# Mutating a minibinder against Anopheles NATD1

The target is the protein NATD1 from Anopheles, or possibly one domain of it.

Target sequence: MSCLLAARTIASRLSTNRRYGTAALAAAAVRNDPKREKFVIALGESDEAYLKYSENRTSNTISLEHTFVPDAGKGKGLGKQLAEAAFQYAIEKQLKVKLECDFTVKYFKDNESKYKAYVTE

The binder is a helical minibinder of 72 residues.

Starting sequence: QSGFFRRNRREFERLLRDFLRQRSRRSMERLIRLVFENSRSHREEREALRYIRREARRRGLERYYYDFFFNP

Here is the predicted structure of the unmutated complex.
């Protein structure tokens, strides 16, 4: 009983930290701003990294148009975080994804098995 | 000619000249930011970005364009 409780406690902490560190940080770092049609990561007072999209409610598609990461945000994986958020949003909303941004094309090719069912021409 | 260029010619030419002179990540960023903040459609964006890429390529600076878009 004591060893199992200790192992369960350690495993619970590791599982919680892994889940929190992976999913929660990604979700908390990226916000969807539908008025501007951007997924956004704040970079201090007035700057931001973003992925611009265009959602078509009639065709149930979302076009990923471009990714903008200022120099201050480079090298931190922000482009991948923005693309991941956009794909997760599309999956949750049952939207097909159109890739019109060079970076999101690269991101898709690097993750093709995960997303290929959701991408359209 | 694209509506983006008609509306933004003076600032665009200034920022392009700055990029060609400075050859830096920041000057490329400012040029691209102008395009994204002042385009009225995805078509205008693509046309302006294509022009920037061509001008950079003519001067052996195309890596600044690719680095911006492929290393976000």

The site on the target includes a strand from E65 to F68, the following V69, P70, D71 and K74, and a stretch carrying E100, D102, F103 and K106.

Every effect on binding described here comes from a computed assessment of a modelled structure, not from an experiment. Target residues are always labelled as such below, and all others belong to the binder.

## Step 1: E45->K

E45, in helix 3, hydrogen-bonds to target H66 and lies near the similarly charged target E65. What does reversing its charge do?

Predicted binding is far weaker, so the starting design stays. The variant cannot be placed reliably on the target, leaving no contacts to explain why.

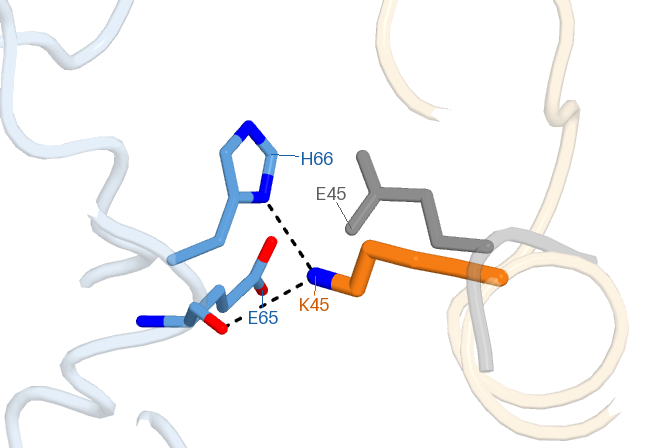
E45->K beside target E65 and H66, with the old side chain gray, the new one orange and target residues blue. In every panel, a dashed line is a polar contact in that particular model; a bond that most other predictions lack is treated as absent in the text.

## Step 2: F69->H

F69, in helix 4, only grazes target T67 and F103. How does histidine compare?

It comes out ahead in the prediction and is carried forward. H69 makes only faint contact with target D102 and F103, while E45 now rests against target H66. A large hydrophobic ring may be unnecessary here.

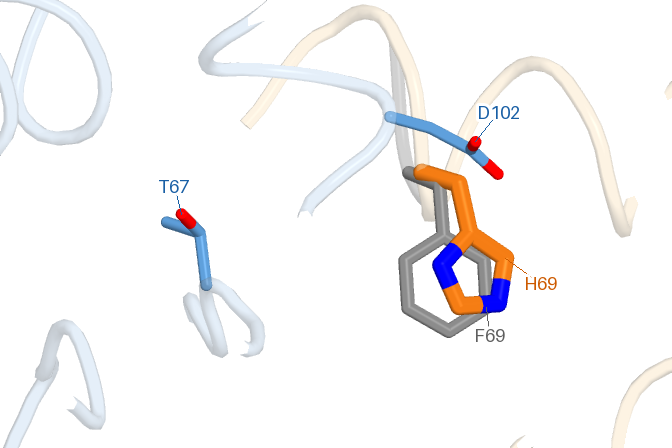
F69->H near target T67 and D102.

## Step 3: H42->N

H42, in helix 3, lies against target E65 and E100. What happens with asparagine?

Predicted binding is about the same, and H42 stays. N42 hydrogen-bonds to target E100, which may offset the lost ring packing.

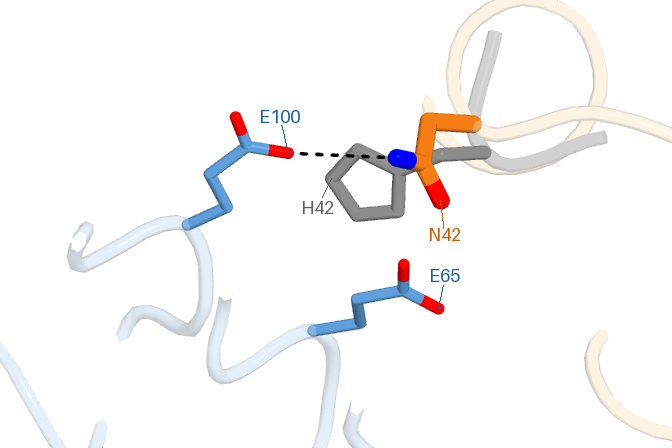
H42->N with target E65 and E100.

## Step 4: R46->Y

R46, also in helix 3, just reaches target E100. Does tyrosine suit this position?

The mutation is expected to hurt and is dropped. Y46 makes no consistent target contact, and losing a positive charge beside an acidic patch may be the cost.

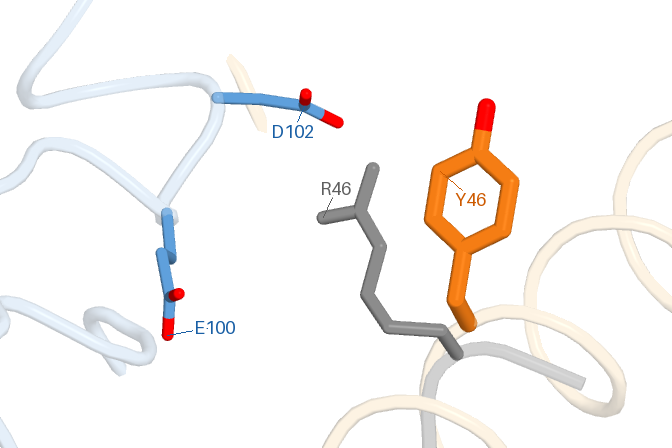
R46->Y near target E100 and D102.

## Step 5: F36->N, E45->Q and F70->Y

F36, in helix 2, covers target H66 and F68. E45 touches and hydrogen-bonds to target H66, and F70, in helix 4, meets target D102. What follows from changing all three?

The variant scores far below the best design so far and is set aside. Its position on the target is uncertain, and no single mutation can be blamed.

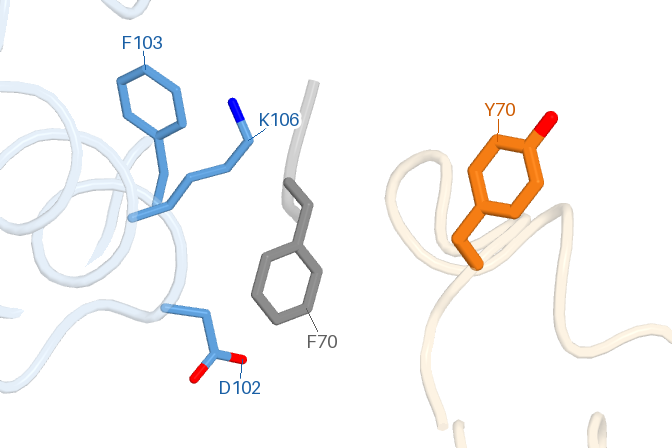
F70->Y, laid onto the earlier design's pose, with target D102, F103 and K106.

## Step 6: E29->L

E29, in helix 2, rests on target F68 and P70 and hydrogen-bonds to the backbone of target D71. How does leucine fare?

It is predicted to impair binding severely, so E29 stays. L29 touches all three target residues, but its side chain cannot hydrogen-bond, a likely reason for the drop. P72 also loses its packing against target T67 and G79.

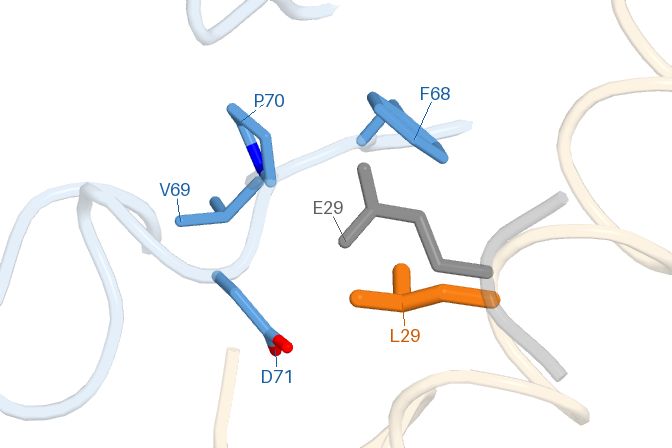
L29 from E29->L among target F68, V69, P70 and D71.

## Step 7: E29->I

What if isoleucine takes the place of E29 beside target F68, P70 and D71?

This variant falls far behind in the prediction and is not kept. I29 contacts target F68 and D71 without the hydrogen bond. The shared result with leucine suggests that hydrophobic contact cannot replace that polar link.

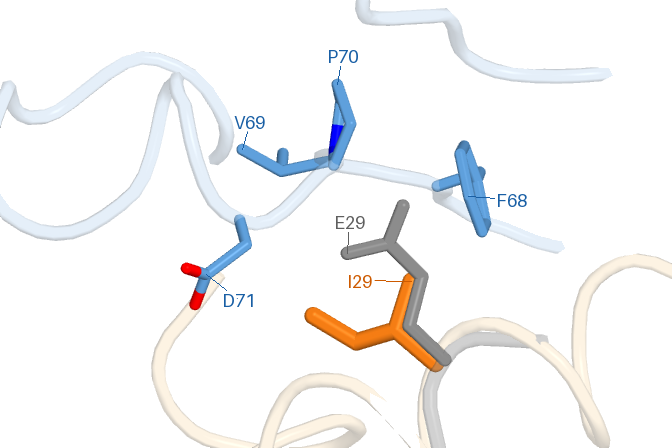
E29->I among target F68, V69, P70 and D71.

## Step 8: E29->I, H42->R and E45->Y

E29 bonds to the backbone of target D71, H42 touches target E65 and E100, and E45 bonds to target H66. How do these three mutations fare together?

Predicted binding is much weaker, and none is kept. R42 forms a salt bridge with target E100, while Y45 contacts target H66 and bonds to the backbone of target E65. I29 again lacks its hydrogen bond and could account for the loss, so the other two cannot be judged.

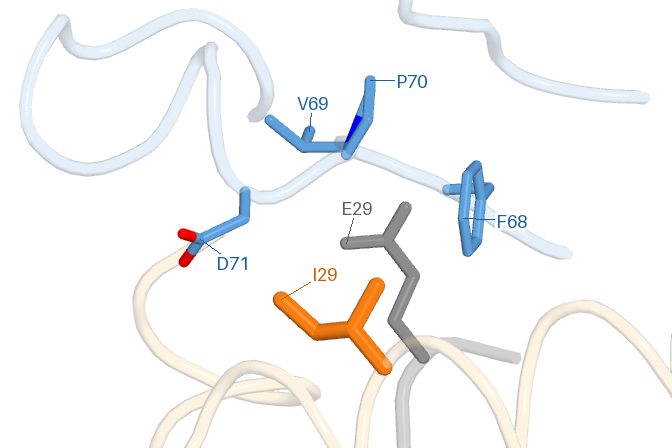
E29->I in the triple variant, with target F68, V69, P70 and D71.

## Step 9: F70->L

F70 leans on target D102. What is the effect of a smaller, aliphatic side chain?

Leucine is predicted to improve binding and joins H69 in the best design so far. L70 keeps the contact and adds a hydrogen bond from its backbone to target K106. Less bulk may let the main chain settle more favorably.

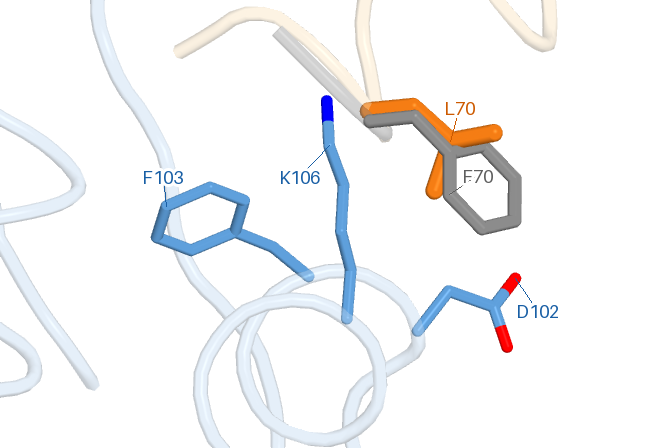
F70->L with target D102, F103 and K106.

## Step 10: H42->Y, L70->F and P72->I

H42 touches target E65 and E100, and L70 engages target D102 and K106. The terminal P72 nestles among target T67, V69, G79 and F103, with a backbone hydrogen bond to that glycine. What does this combination do?

It scores below the best design so far and is dropped. Y42 bonds to the backbone of target E100 and F70 packs more widely, but the hydrogen bonds from positions 70 and 72 disappear, as does the salt bridge from R33 to target D47. Undoing step 9 plausibly contributes.

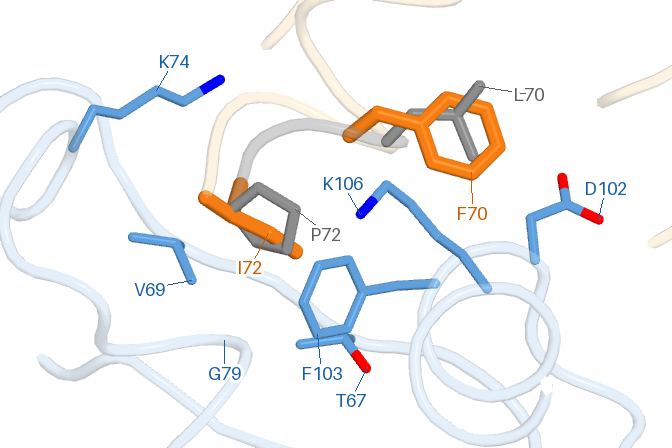
P72->I and L70->F with target T67, V69, K74, G79, D102, F103 and K106.

## Step 11: E45->K, R46->K and H69->V

E45 touches and bonds to target H66, while R46 and H69 merely brush target E100 and F103, respectively. What do two lysines and a valine bring?

Predicted binding is stronger, and all three are carried forward. K45 hydrogen-bonds to the backbones of target E65 and E100, V69 sits against target D102, and K46 has no lasting contact.

Lysine is a good donor to backbone carbonyls, but no mutation is isolated here. Since E45->K alone scores far below the start in step 1, its effect seems to depend on the rest of the binder.

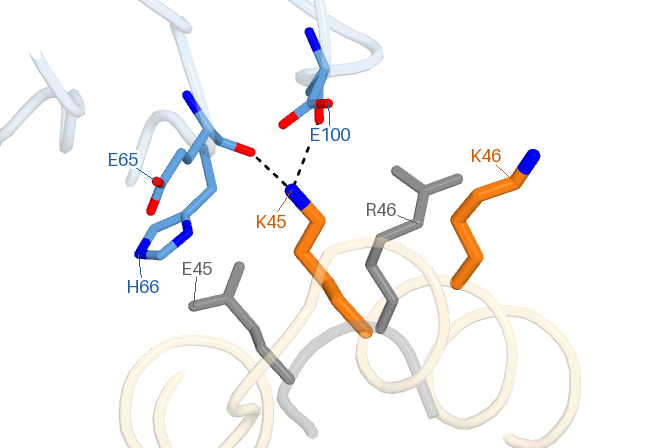
E45->K and R46->K with target E65, H66 and E100.

## Step 12: F36->S

F36 lies across target H66 and F68. How does a small polar residue do there?

Serine comes out behind in the prediction, so F36 stays. S36 hydrogen-bonds to target H66, which apparently does not repay the lost packing against both rings.

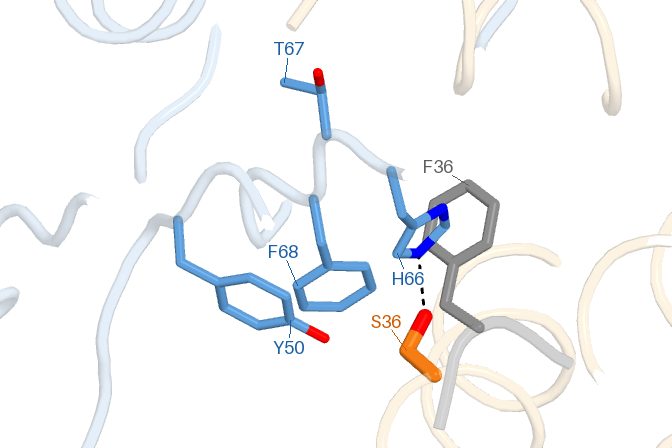
F36->S with target Y50, H66, T67 and F68.

## Step 13: F36->L

What about leucine in place of F36, against the same target H66 and F68?

It is expected to hurt and is not kept. L36 touches both residues, but may fit them less well than a flat ring. K45 also trades its bonds to the target backbone for a salt bridge with target E65.

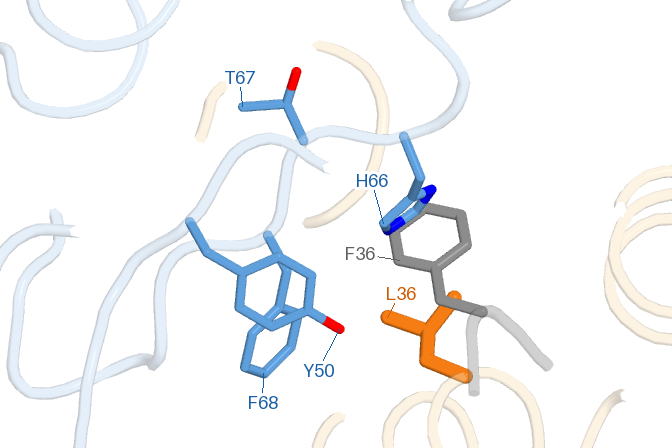
F36->L with target Y50, H66, T67 and F68.

## Step 14: F68->V

The binder's own F68, in helix 4, now rests against target D71. What does valine change?

Predicted binding is far weaker, and phenylalanine is retained. V68 holds no consistent target contact, probably because it is too short. R25 also loses its salt bridge with target D71, and E29 its contact with target P70.

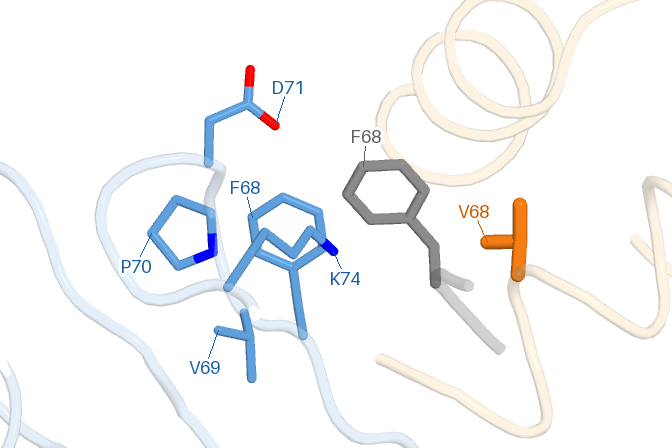
Binder F68->V with target F68, V69, P70, D71 and K74.

## Step 15: V69->R

V69 contacts the acidic target D102. How does arginine fare beside it?

It scores far below the best design so far and is discarded. No dependable binding arrangement emerges, so the cause is unclear, though a nearby opposite charge is evidently no guarantee.

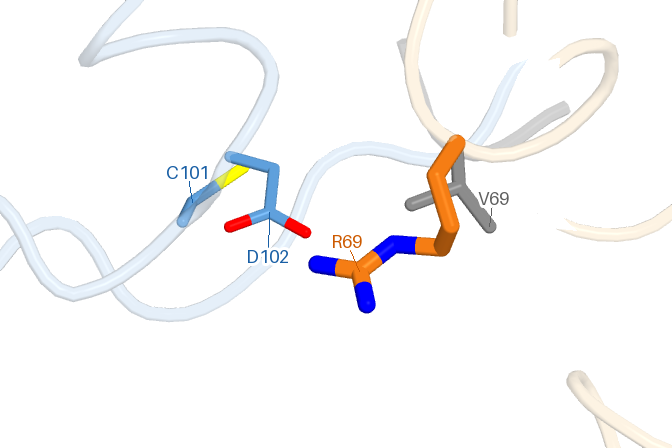
V69->R near target C101 and D102.

## Step 16: F36->V

How does branched valine compare with F36 against target H66 and F68?

It is predicted to impair binding, and F36 remains. V36 still touches both, while E29 loses contact with target F68. With serine and leucine also behind, the position appears to favor a broad aromatic surface.

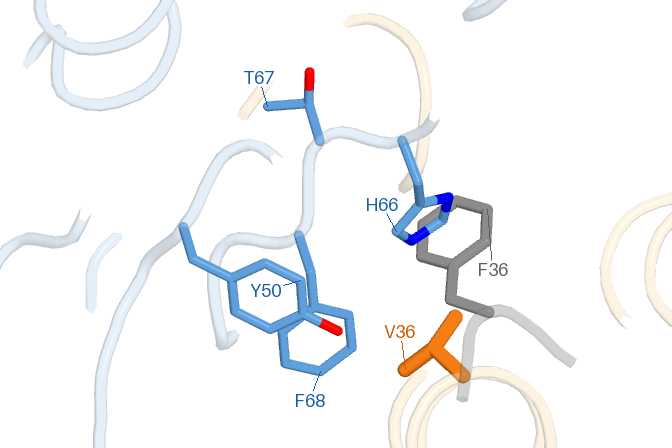
F36->V with target Y50, H66, T67 and F68.

## Step 17: D67->E

D67, in helix 4, hydrogen-bonds through its backbone to target K74. Does a longer acidic side chain matter?

The prediction is essentially unchanged, and D67 stays. E67 makes the same bond, probably because a main-chain contact depends little on side-chain length.

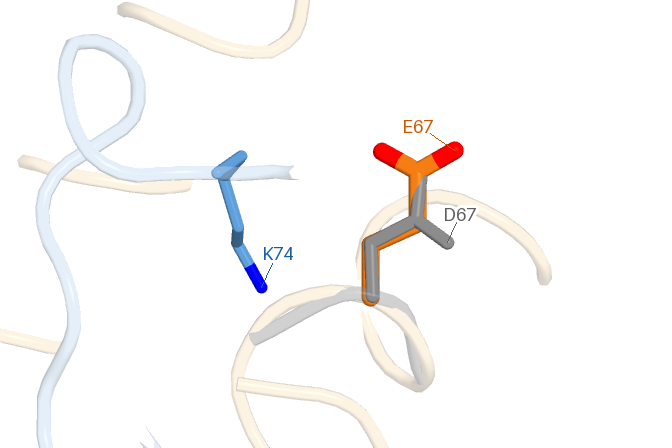
D67->E beside target K74.

## The best design overall

The design from step 11 ranks highest, with predicted binding far stronger than the start's and a confidently modelled interface. It differs from the start by E45->K, R46->K, F69->V and F70->L.

Final sequence: QSGFFRRNRREFERLLRDFLRQRSRRSMERLIRLVFENSRSHREKKEALRYIRREARRRGLERYYYDFVLNP

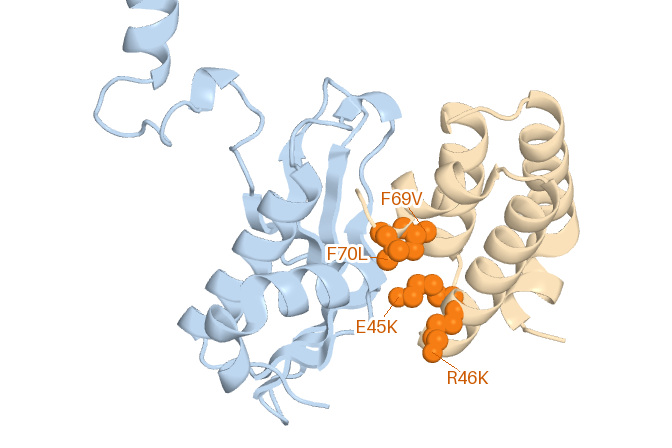
The final complex, with the target pale blue, the binder pale orange and the side chains that differ from the start as orange spheres.

## What this target wants from a binder

The predictions favor a helix 2 that surrounds target F68 with E29, I32, R33 and F36. Position 29 does best as glutamate, which bonds to the backbone of target D71, and position 36 as an aromatic ring. Salt bridges from R25 to target D71 and from R33 to target D47 flank this patch, though neither is tested by mutation.

In helix 4, they favor a large phenylalanine at 68 and smaller aliphatic residues at 69 and 70, against target D102. The terminal P72 tucks against target T67, V69 and F103. In helix 3, they favor hydrogen-bonding residues facing target E65 and E100: histidine or asparagine at 42, and lysine at 45, though the lysine comes out ahead only alongside other mutations.

The changes to avoid, by these predictions, are aliphatic residues at 29, smaller side chains at 36 or 68, tyrosine at 46 and arginine at 69.